# A nanobody on the helical surface of YihX

The nanobody described here covered a largely helical surface of YihX, an alpha-D-glucose-1-phosphate phosphatase from Alphaproteobacteria. Prolines, valines and glycines lay exposed there, with polar and charged residues around them. Every structure and every effect on binding below came from computation, and none was measured.

Target sequence: MKAVVFDIGNVLIRWDPYLAWLDDLGSRSAVTEFLTRVEFFDRNLRADGGETFADLAAELDNAEDQRRLSAYVERYAATVPDKIEGTWQLLYRLKEQGRQVHAITNWSAETWPVGVGTHPELGEVFDVTVVSGQEKLLKPQPEIFHRLCERAGLTPQDCIFVDDTLKNVEGARAVGMDAIHFTTPQAFEAALNERDLL

Starting nanobody: QVQLQESGGGLVQAGGSLRLSCAASGRTISDFFVAWFRQTPGKEREFVAAIYPDGGRTLYADSVKGRLTISRGNAKNTVSLQMNVLKPDDTAVYYCAALDLGDPSNRLYWGQGTQVTVSS

Here is the predicted structure of the unmutated complex.
């Protein structure tokens, strides 16, 4: 029986980092200017790899930018406002079949616990969860997929991986997993039906 | 594996103080990321404050910054939430939650909640 391995961000839980600063800065365009200036998405990937937001903020020249970036962890709960309900329904259907469900997520070790507290289902539904910031490994590196398999007692051929980022889907395929490029819960359902998993 | 029990809730006048306590049994609470959440009827649980394992770095929601202090009580296997300058908007059931970051499942454990009521 195949195990299903979920990405979390924008598959199960919406992530909108703008919401960390929208109230403070007043508009999405003002937040865009800040995020661009501090290279937020590049720095966030480094945080997903194990660096701390305090260290990342300390690299900036402007003291206000340092303060604002370092406050991201305190504001993190606001950035994950919604579950993507259609994907959760499919997850529960798969679990009802007695199927293992696991997660591999690129997520900072600092913000992951805040995310779980905000959406407690993340601390309840997975048999194994591999968090990039805890492991200091990132998707699509082969090592993170092997880490999941090792801890779950699986081979890659036992797994179907689902992720909204094409490079991560390709990374999973490269280690021998089946993989689905997530776009909508409806498309994911169709892909599961094509595999006779529902 | 870990069981959590909150205490210290009650009725207090606006501007007053309360100290909530989260006591753990079965495991050592300092091994966990520990957070306080609160919930009013008809709303989702809202993050309030958290303390990380080891060095004890703390986080606070903007709505409580400067009024609440989270801390560890090593001798009593507890995490406490000191609540000062309480407002009617702080009225809620307060829950302690613990996350074992070393467990491969990243399982979350909850207490049963304690009521805080702030009268105007």

Residues were numbered sequentially along each chain, without an antibody numbering scheme. Each variant was made from, and compared with, the best design so far, called the reference. All swaps were in the binder.

## The binding loops and the central helix

Introducing Phe33Ile, Ser105Asn and Arg107Leu into the binder sharply lowered its predicted affinity. Phe33 in CDR1 had rested on target Pro113, while in CDR3, Arg107 had grazed target Gly123 and Ser105 had lacked a steady partner. The variant could not be placed reliably on the target, so contacts could not show which swap was responsible.

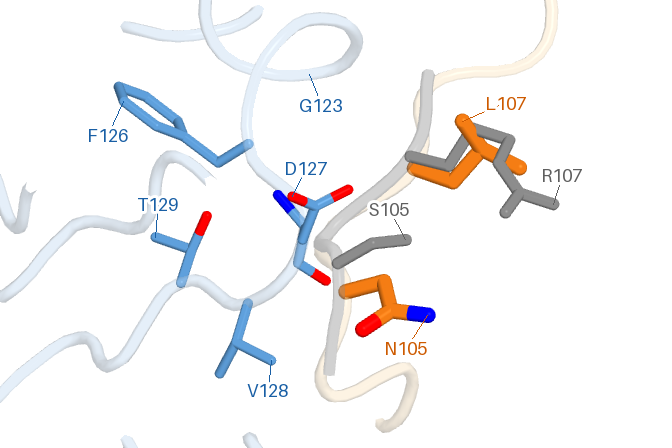
Arg107Leu and Ser105Asn near target Gly123 and Phe126 to Thr129, with old side chains gray, new ones orange and target residues blue. Each close-up shows one of several predicted models, with close polar atoms joined by dashes; the text follows the consensus of the predictions, so the two can differ.

In the presence of Leu59Pro, modelled binding appeared diminished. This CDR2 leucine had lain against target Val114, whereas proline only brushed target Glu74. Losing that nonpolar contact probably mattered, and proline may also have strained the backbone.

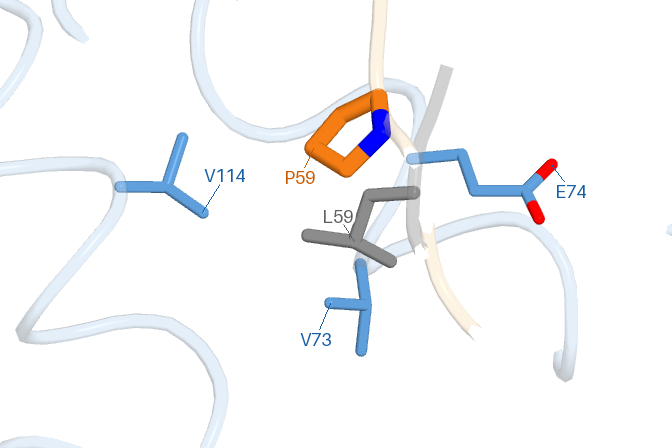
Leu59Pro beside target Val73, Glu74 and Val114.

## Along CDR3

Here's what Leu99Ile and Asn106Arg did to this binder: they greatly lowered its computed affinity. Leu99 had spanned target Pro113 and Val116, but isoleucine, which branches closer to the backbone, reached only Val116. Asn106 had leaned on target Trp112 and hydrogen-bonded to both it and Gln134. Arginine kept the Gln134 bond, met target Thr129 and formed a salt bridge with Glu135, but it left Trp112 and approached the like charge of target Arg151. Either swap could have caused the decline.

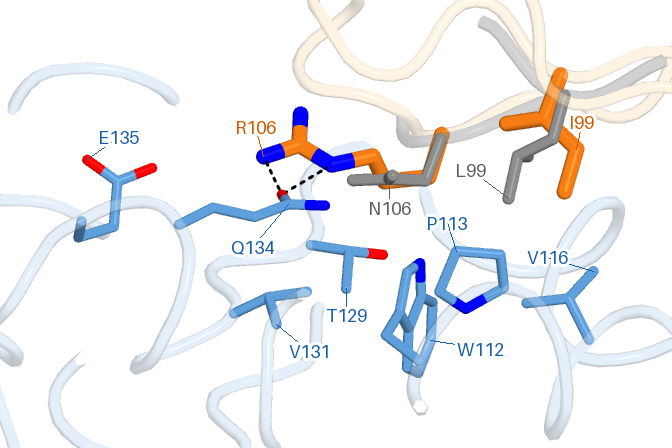
Asn106Arg and Leu99Ile with target Trp112, Pro113, Val116, Gln134 and Glu135.

With Leu108Ala introduced, the result was a decline in predicted binding. Leu108 had nestled among target Val116, Pro120 and Gly123, its backbone hydrogen-bonded to that of Gly123. Alanine preserved the bond and lost the packing, suggesting that the leucine side chain made its own contribution.

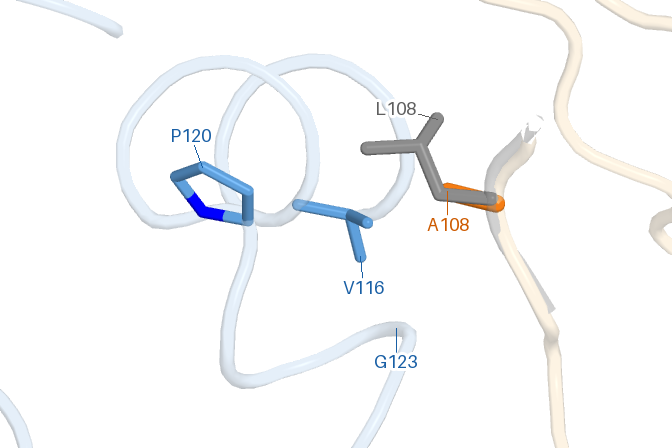
Leu108Ala against target Val116, Pro120 and Gly123.

Binding with Leu108Gln was predicted to worsen. Glutamine retained the backbone bond and was long enough to touch target Val116, but it no longer fitted against Pro120 or Gly123. A polar amide seemed a poor substitute for leucine's branched hydrocarbon tip.

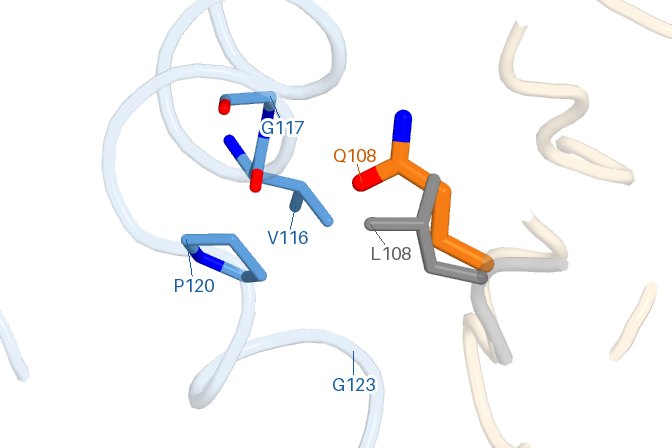
Leu108Gln among target Val116, Gly117, Pro120 and Gly123.

Introducing Ser105His kept the binder's expected affinity about the same. Serine had made no lasting contact, and histidine merely skimmed target Asp127 and Thr129, as might happen at the edge of an interface. A new hydrogen bond from the backbone of binder Leu101 to target Gln134 brought no evident benefit. The starting design remained the reference.

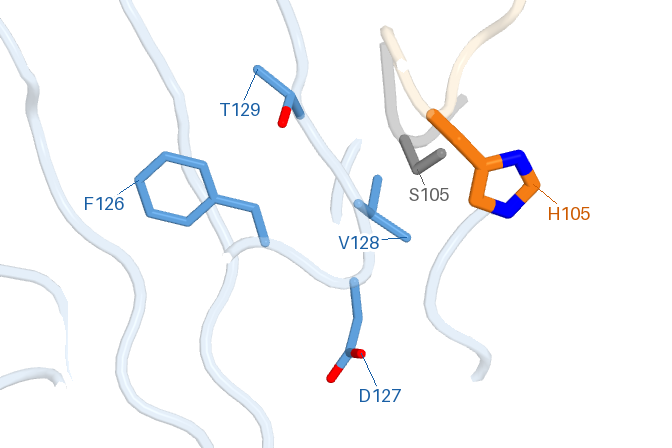
Ser105His alongside target Phe126, Asp127, Val128 and Thr129.

## CDR2 and the residues around target Pro113

In the presence of Arg57Lys and Leu108Tyr, computed binding appeared greatly diminished. In CDR2, lysine turned arginine's glancing contact with target Glu110 into a salt bridge. Tyrosine hydrogen-bonded to the backbone of target Pro113 and lay on Val116 and Gly117, giving up Pro120 and Gly123, backbone bond included. Binder Arg107 settled against Gly123, and binder Leu99 lost Val116. The earlier swaps at 108 made the bulky tyrosine the likelier cause, though it was not tested alone.

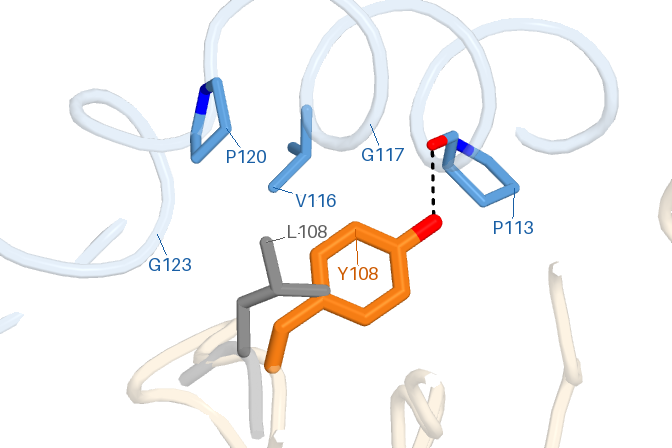
Leu108Tyr with target Pro113, Val116, Gly117, Pro120 and Gly123.

Here's what Arg57Ile did: it raised predicted affinity by a large margin, and this variant became the reference. Where arginine had grazed target Glu110, isoleucine lightly touched Val73 and Glu74, hardly enough to explain the gain. Elsewhere, binder Leu59 picked up target Glu74, and Arg45 of the nanobody framework met target Pro120. The shorter, uncharged side chain may have let the whole binder seat itself better.

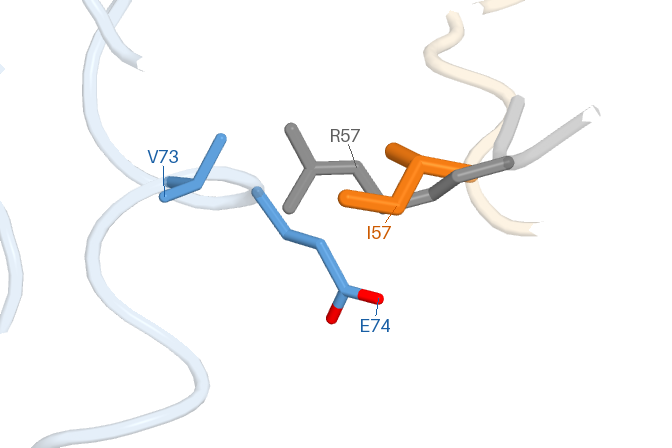
Arg57Ile near target Val73 and Glu74, with the old binder laid onto the new pose.

Bringing in Phe33Tyr and Leu101Phe gave a steep decline in modelled binding. Both positions touched target Pro113 before and after, and the tyrosine added a hydrogen bond to its backbone. Meanwhile, binder Arg107 lost a hydrogen bond to the backbone of target Phe126. Two larger side chains may have crowded the proline and shifted CDR3, but their effects could not be separated.

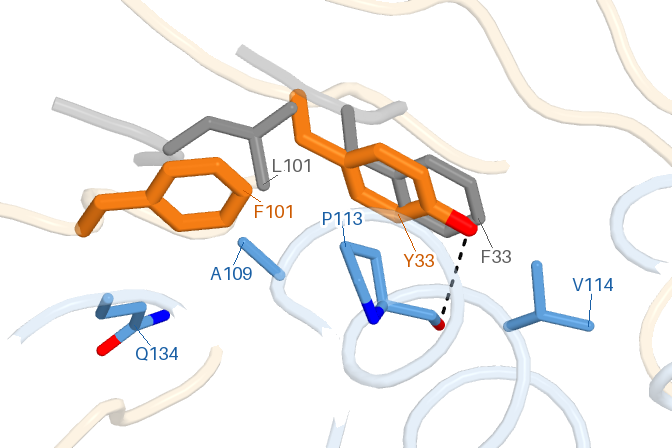
Leu101Phe and Phe33Tyr around target Ala109, Pro113, Val114 and Gln134.

Binding with Ile29Leu and Tyr52Phe improved in the predictions, and both swaps were carried forward. Position 29 in CDR1 had no steady target contact with either side chain. Tyr52 in CDR2 had hydrogen-bonded to the backbone of target Glu110 and rested on Val114. Phenylalanine, lacking the hydroxyl, gave up that bond and covered both Pro113 and Val114. A closer nonpolar fit was a plausible explanation, although an indirect effect of Leu29 remained possible.

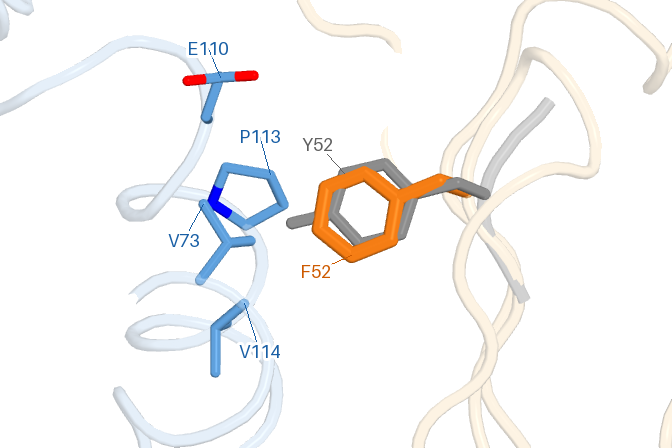
Tyr52Phe beside target Val73, Glu110, Pro113 and Val114.

## The polar edge near target Thr129

Introducing Ser30Asp, Gly56Ser and Pro104Thr raised the binder's computed affinity, and all three entered the reference. Positions 30 in CDR1 and 56 in CDR2 had no stable partner on the target before or after. In CDR3, Pro104 had lain against target Arg151 and shared a backbone hydrogen bond with Thr129. Threonine lost that bond but stayed against Arg151 and hydrogen-bonded to it, while binder Trp110 gained contact with target Glu124. A small polar residue may have suited the arginine, though no variant isolated it.

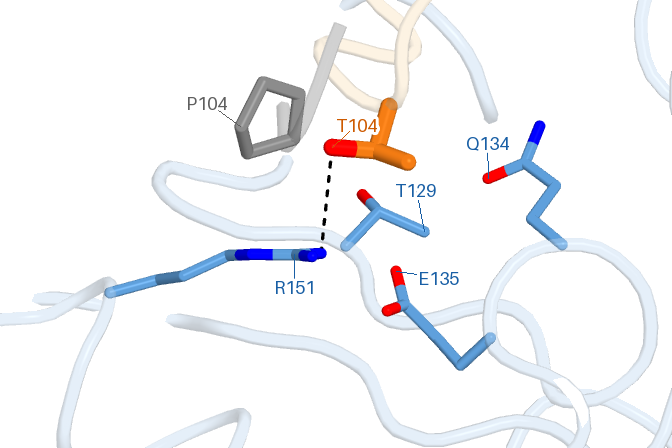
Pro104Thr with target Thr129, Gln134, Glu135 and Arg151.

In the presence of Leu99Ile, Asn106Gln and Arg107His, predicted binding appeared much weaker. Isoleucine again lost target Pro113, and histidine, like arginine, only brushed Gly123. Glutamine kept the hydrogen bonds to target Trp112 and Gln134 but missed one that Asn106 made to the Thr129 backbone in this reference. Binder Thr104 also lost its bond to target Arg151, and binder Arg45 and Trp110 lost their packing against target Pro120 and Glu124, respectively. Together, modest changes in shape seemed to have unsettled a wide area.

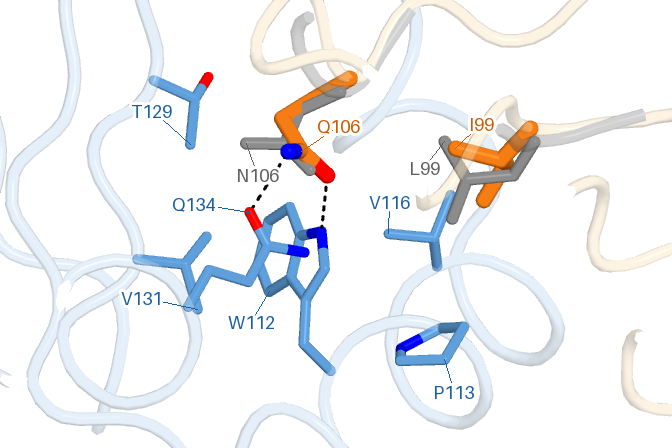
Asn106Gln and Leu99Ile near target Trp112, Pro113, Val116, Thr129 and Gln134.

## Across CDR2 and CDR3

Here's what Phe52Tyr, Asn106Lys and Leu108Ala did together: they cut expected affinity severely. The replaced residues had held target Pro113 and Val114, the polar site at Trp112, and the patch from Val116 to Gly123, respectively. No dependable model of the complex emerged, so the new contacts were unknown. Leu108Ala had already been unfavorable alone and probably contributed.

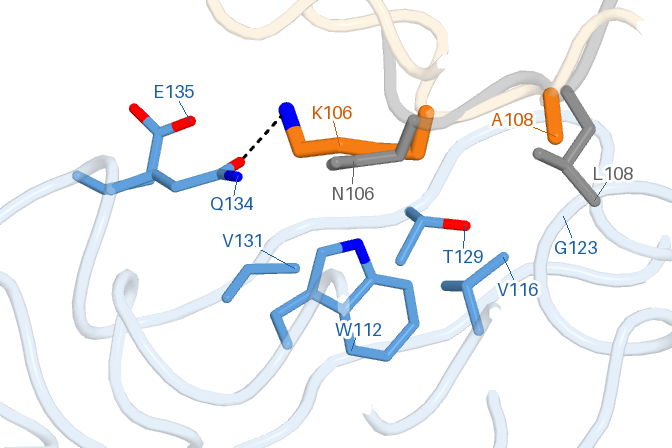
Asn106Lys and Leu108Ala with target Trp112, Val116, Gly123, Thr129 and Gln134.

With Phe52Ile and Leu99Tyr introduced, what followed was a large drop in computed binding. Phe52 had covered target Pro113 and Val114, and Leu99 had bridged Pro113 and Val116. Removing one ring and adding another may have spoiled the fit around this helix, but the variant's placement was too uncertain to tell.

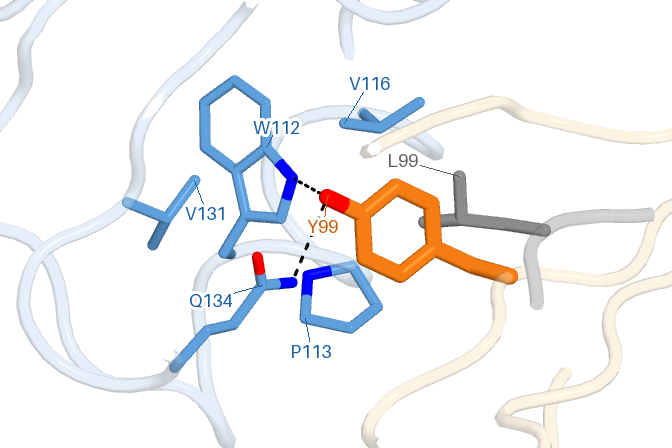
Leu99Tyr among target Trp112, Pro113, Val116, Val131 and Gln134.

Binding with Leu59Glu, Asp103Gln and Asn106Leu was predicted to worsen markedly. Glutamate at 59 kept target Val114 but lost Glu74, perhaps through charge repulsion. Position 103 in CDR3 only skimmed target Gln134 either way. Leucine at 106 sat against target Thr129, Val131 and Gln134, but it left Trp112 and could make none of asparagine's side-chain hydrogen bonds. Binder Thr104 lost its bond to target Arg151 as well. The new packing apparently did not make up for these losses.

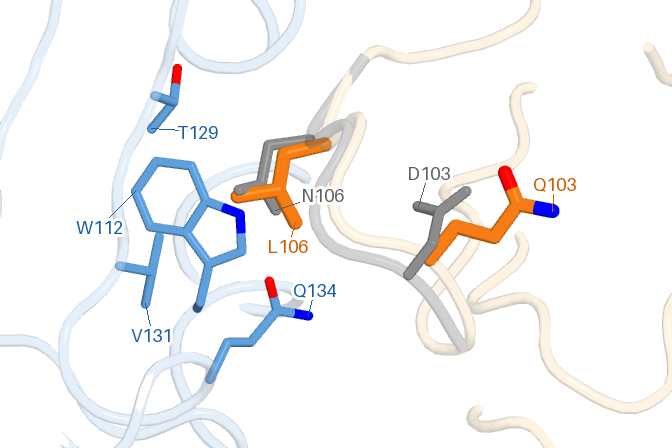
Asn106Leu and Asp103Gln beside target Trp112, Thr129, Val131 and Gln134.

Introducing Leu59Arg and Leu101Ala greatly lowered modelled affinity. Arginine stayed on target Val114 and exchanged Glu74 for Ala77, forming no salt bridge despite its charge. Alanine lost Leu101's contact with target Pro113. Binder Phe52 also slipped off that proline, and framework Phe47 left target Gly117. Uncovering the nonpolar helix was a likely cause, with either swap or both to blame.

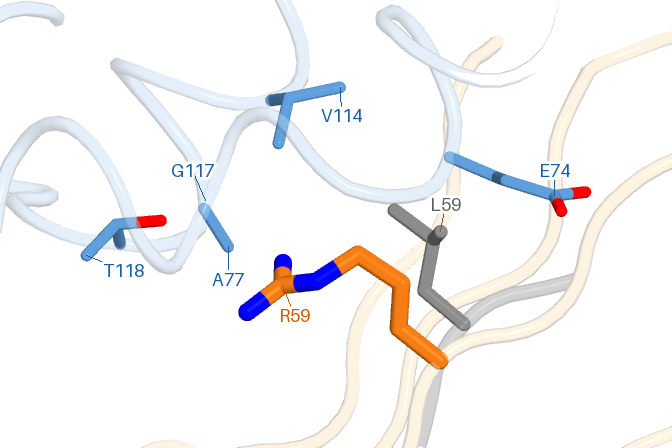
Leu59Arg near target Glu74, Ala77, Val114, Gly117 and Thr118.

## The whole interface

The best design overall carried Ile29Leu, Ser30Asp, Tyr52Phe, Gly56Ser, Arg57Ile and Pro104Thr. It was predicted to bind far better than the starting nanobody, and its interface was modelled with confidence.

Final nanobody: QVQLQESGGGLVQAGGSLRLSCAASGRTLDDFFVAWFRQTPGKEREFVAAIFPDGSITLYADSVKGRLTISRGNAKNTVSLQMNVLKPDDTAVYYCAALDLGDTSNRLYWGQGTQVTVSS

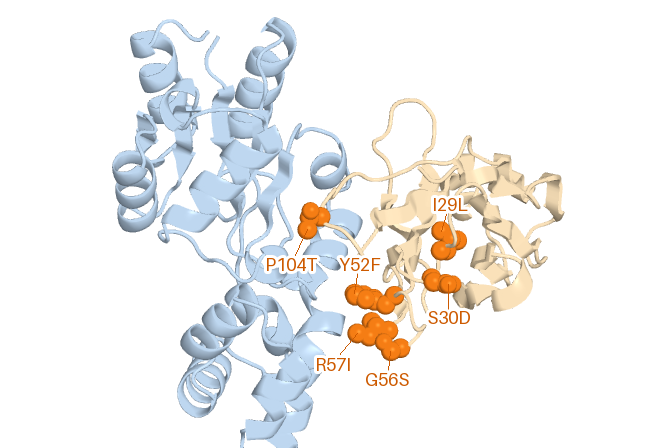
The final complex, with the target pale blue, the binder pale orange and side chains that differ from the start as orange spheres.

The predictions favored a close nonpolar cover over target Pro113, Val114 and Val116, supplied by binder Phe33, Phe52, Leu59, Leu99 and Leu101. Leu108 extended it to target Pro120 and Gly123, adding a backbone hydrogen bond. The framework took part too, with Phe37, Phe47 and Trp110 over target Gly117 and Pro120, and Glu44 and Arg45 forming salt bridges to target Lys83 and Glu124, though none of these was varied. The clearest single gain came from isoleucine at 57, which lay against target Val73 and Glu74 in the final model.

At the polar edge, the predictions favored short hydrogen-bonding side chains: Asn106 for target Trp112, Thr129 and Gln134, and, less certainly, Thr104 for target Arg151. They disfavored proline at 59 and a smaller or polar residue at 108. Variants that put a charge at 59, reshaped 33, 99 or 101, or replaced Asn106 also fared poorly, although always with other swaps present. On this surface, the predictions argued against giving up existing nonpolar packing for a new salt bridge or hydrogen bond.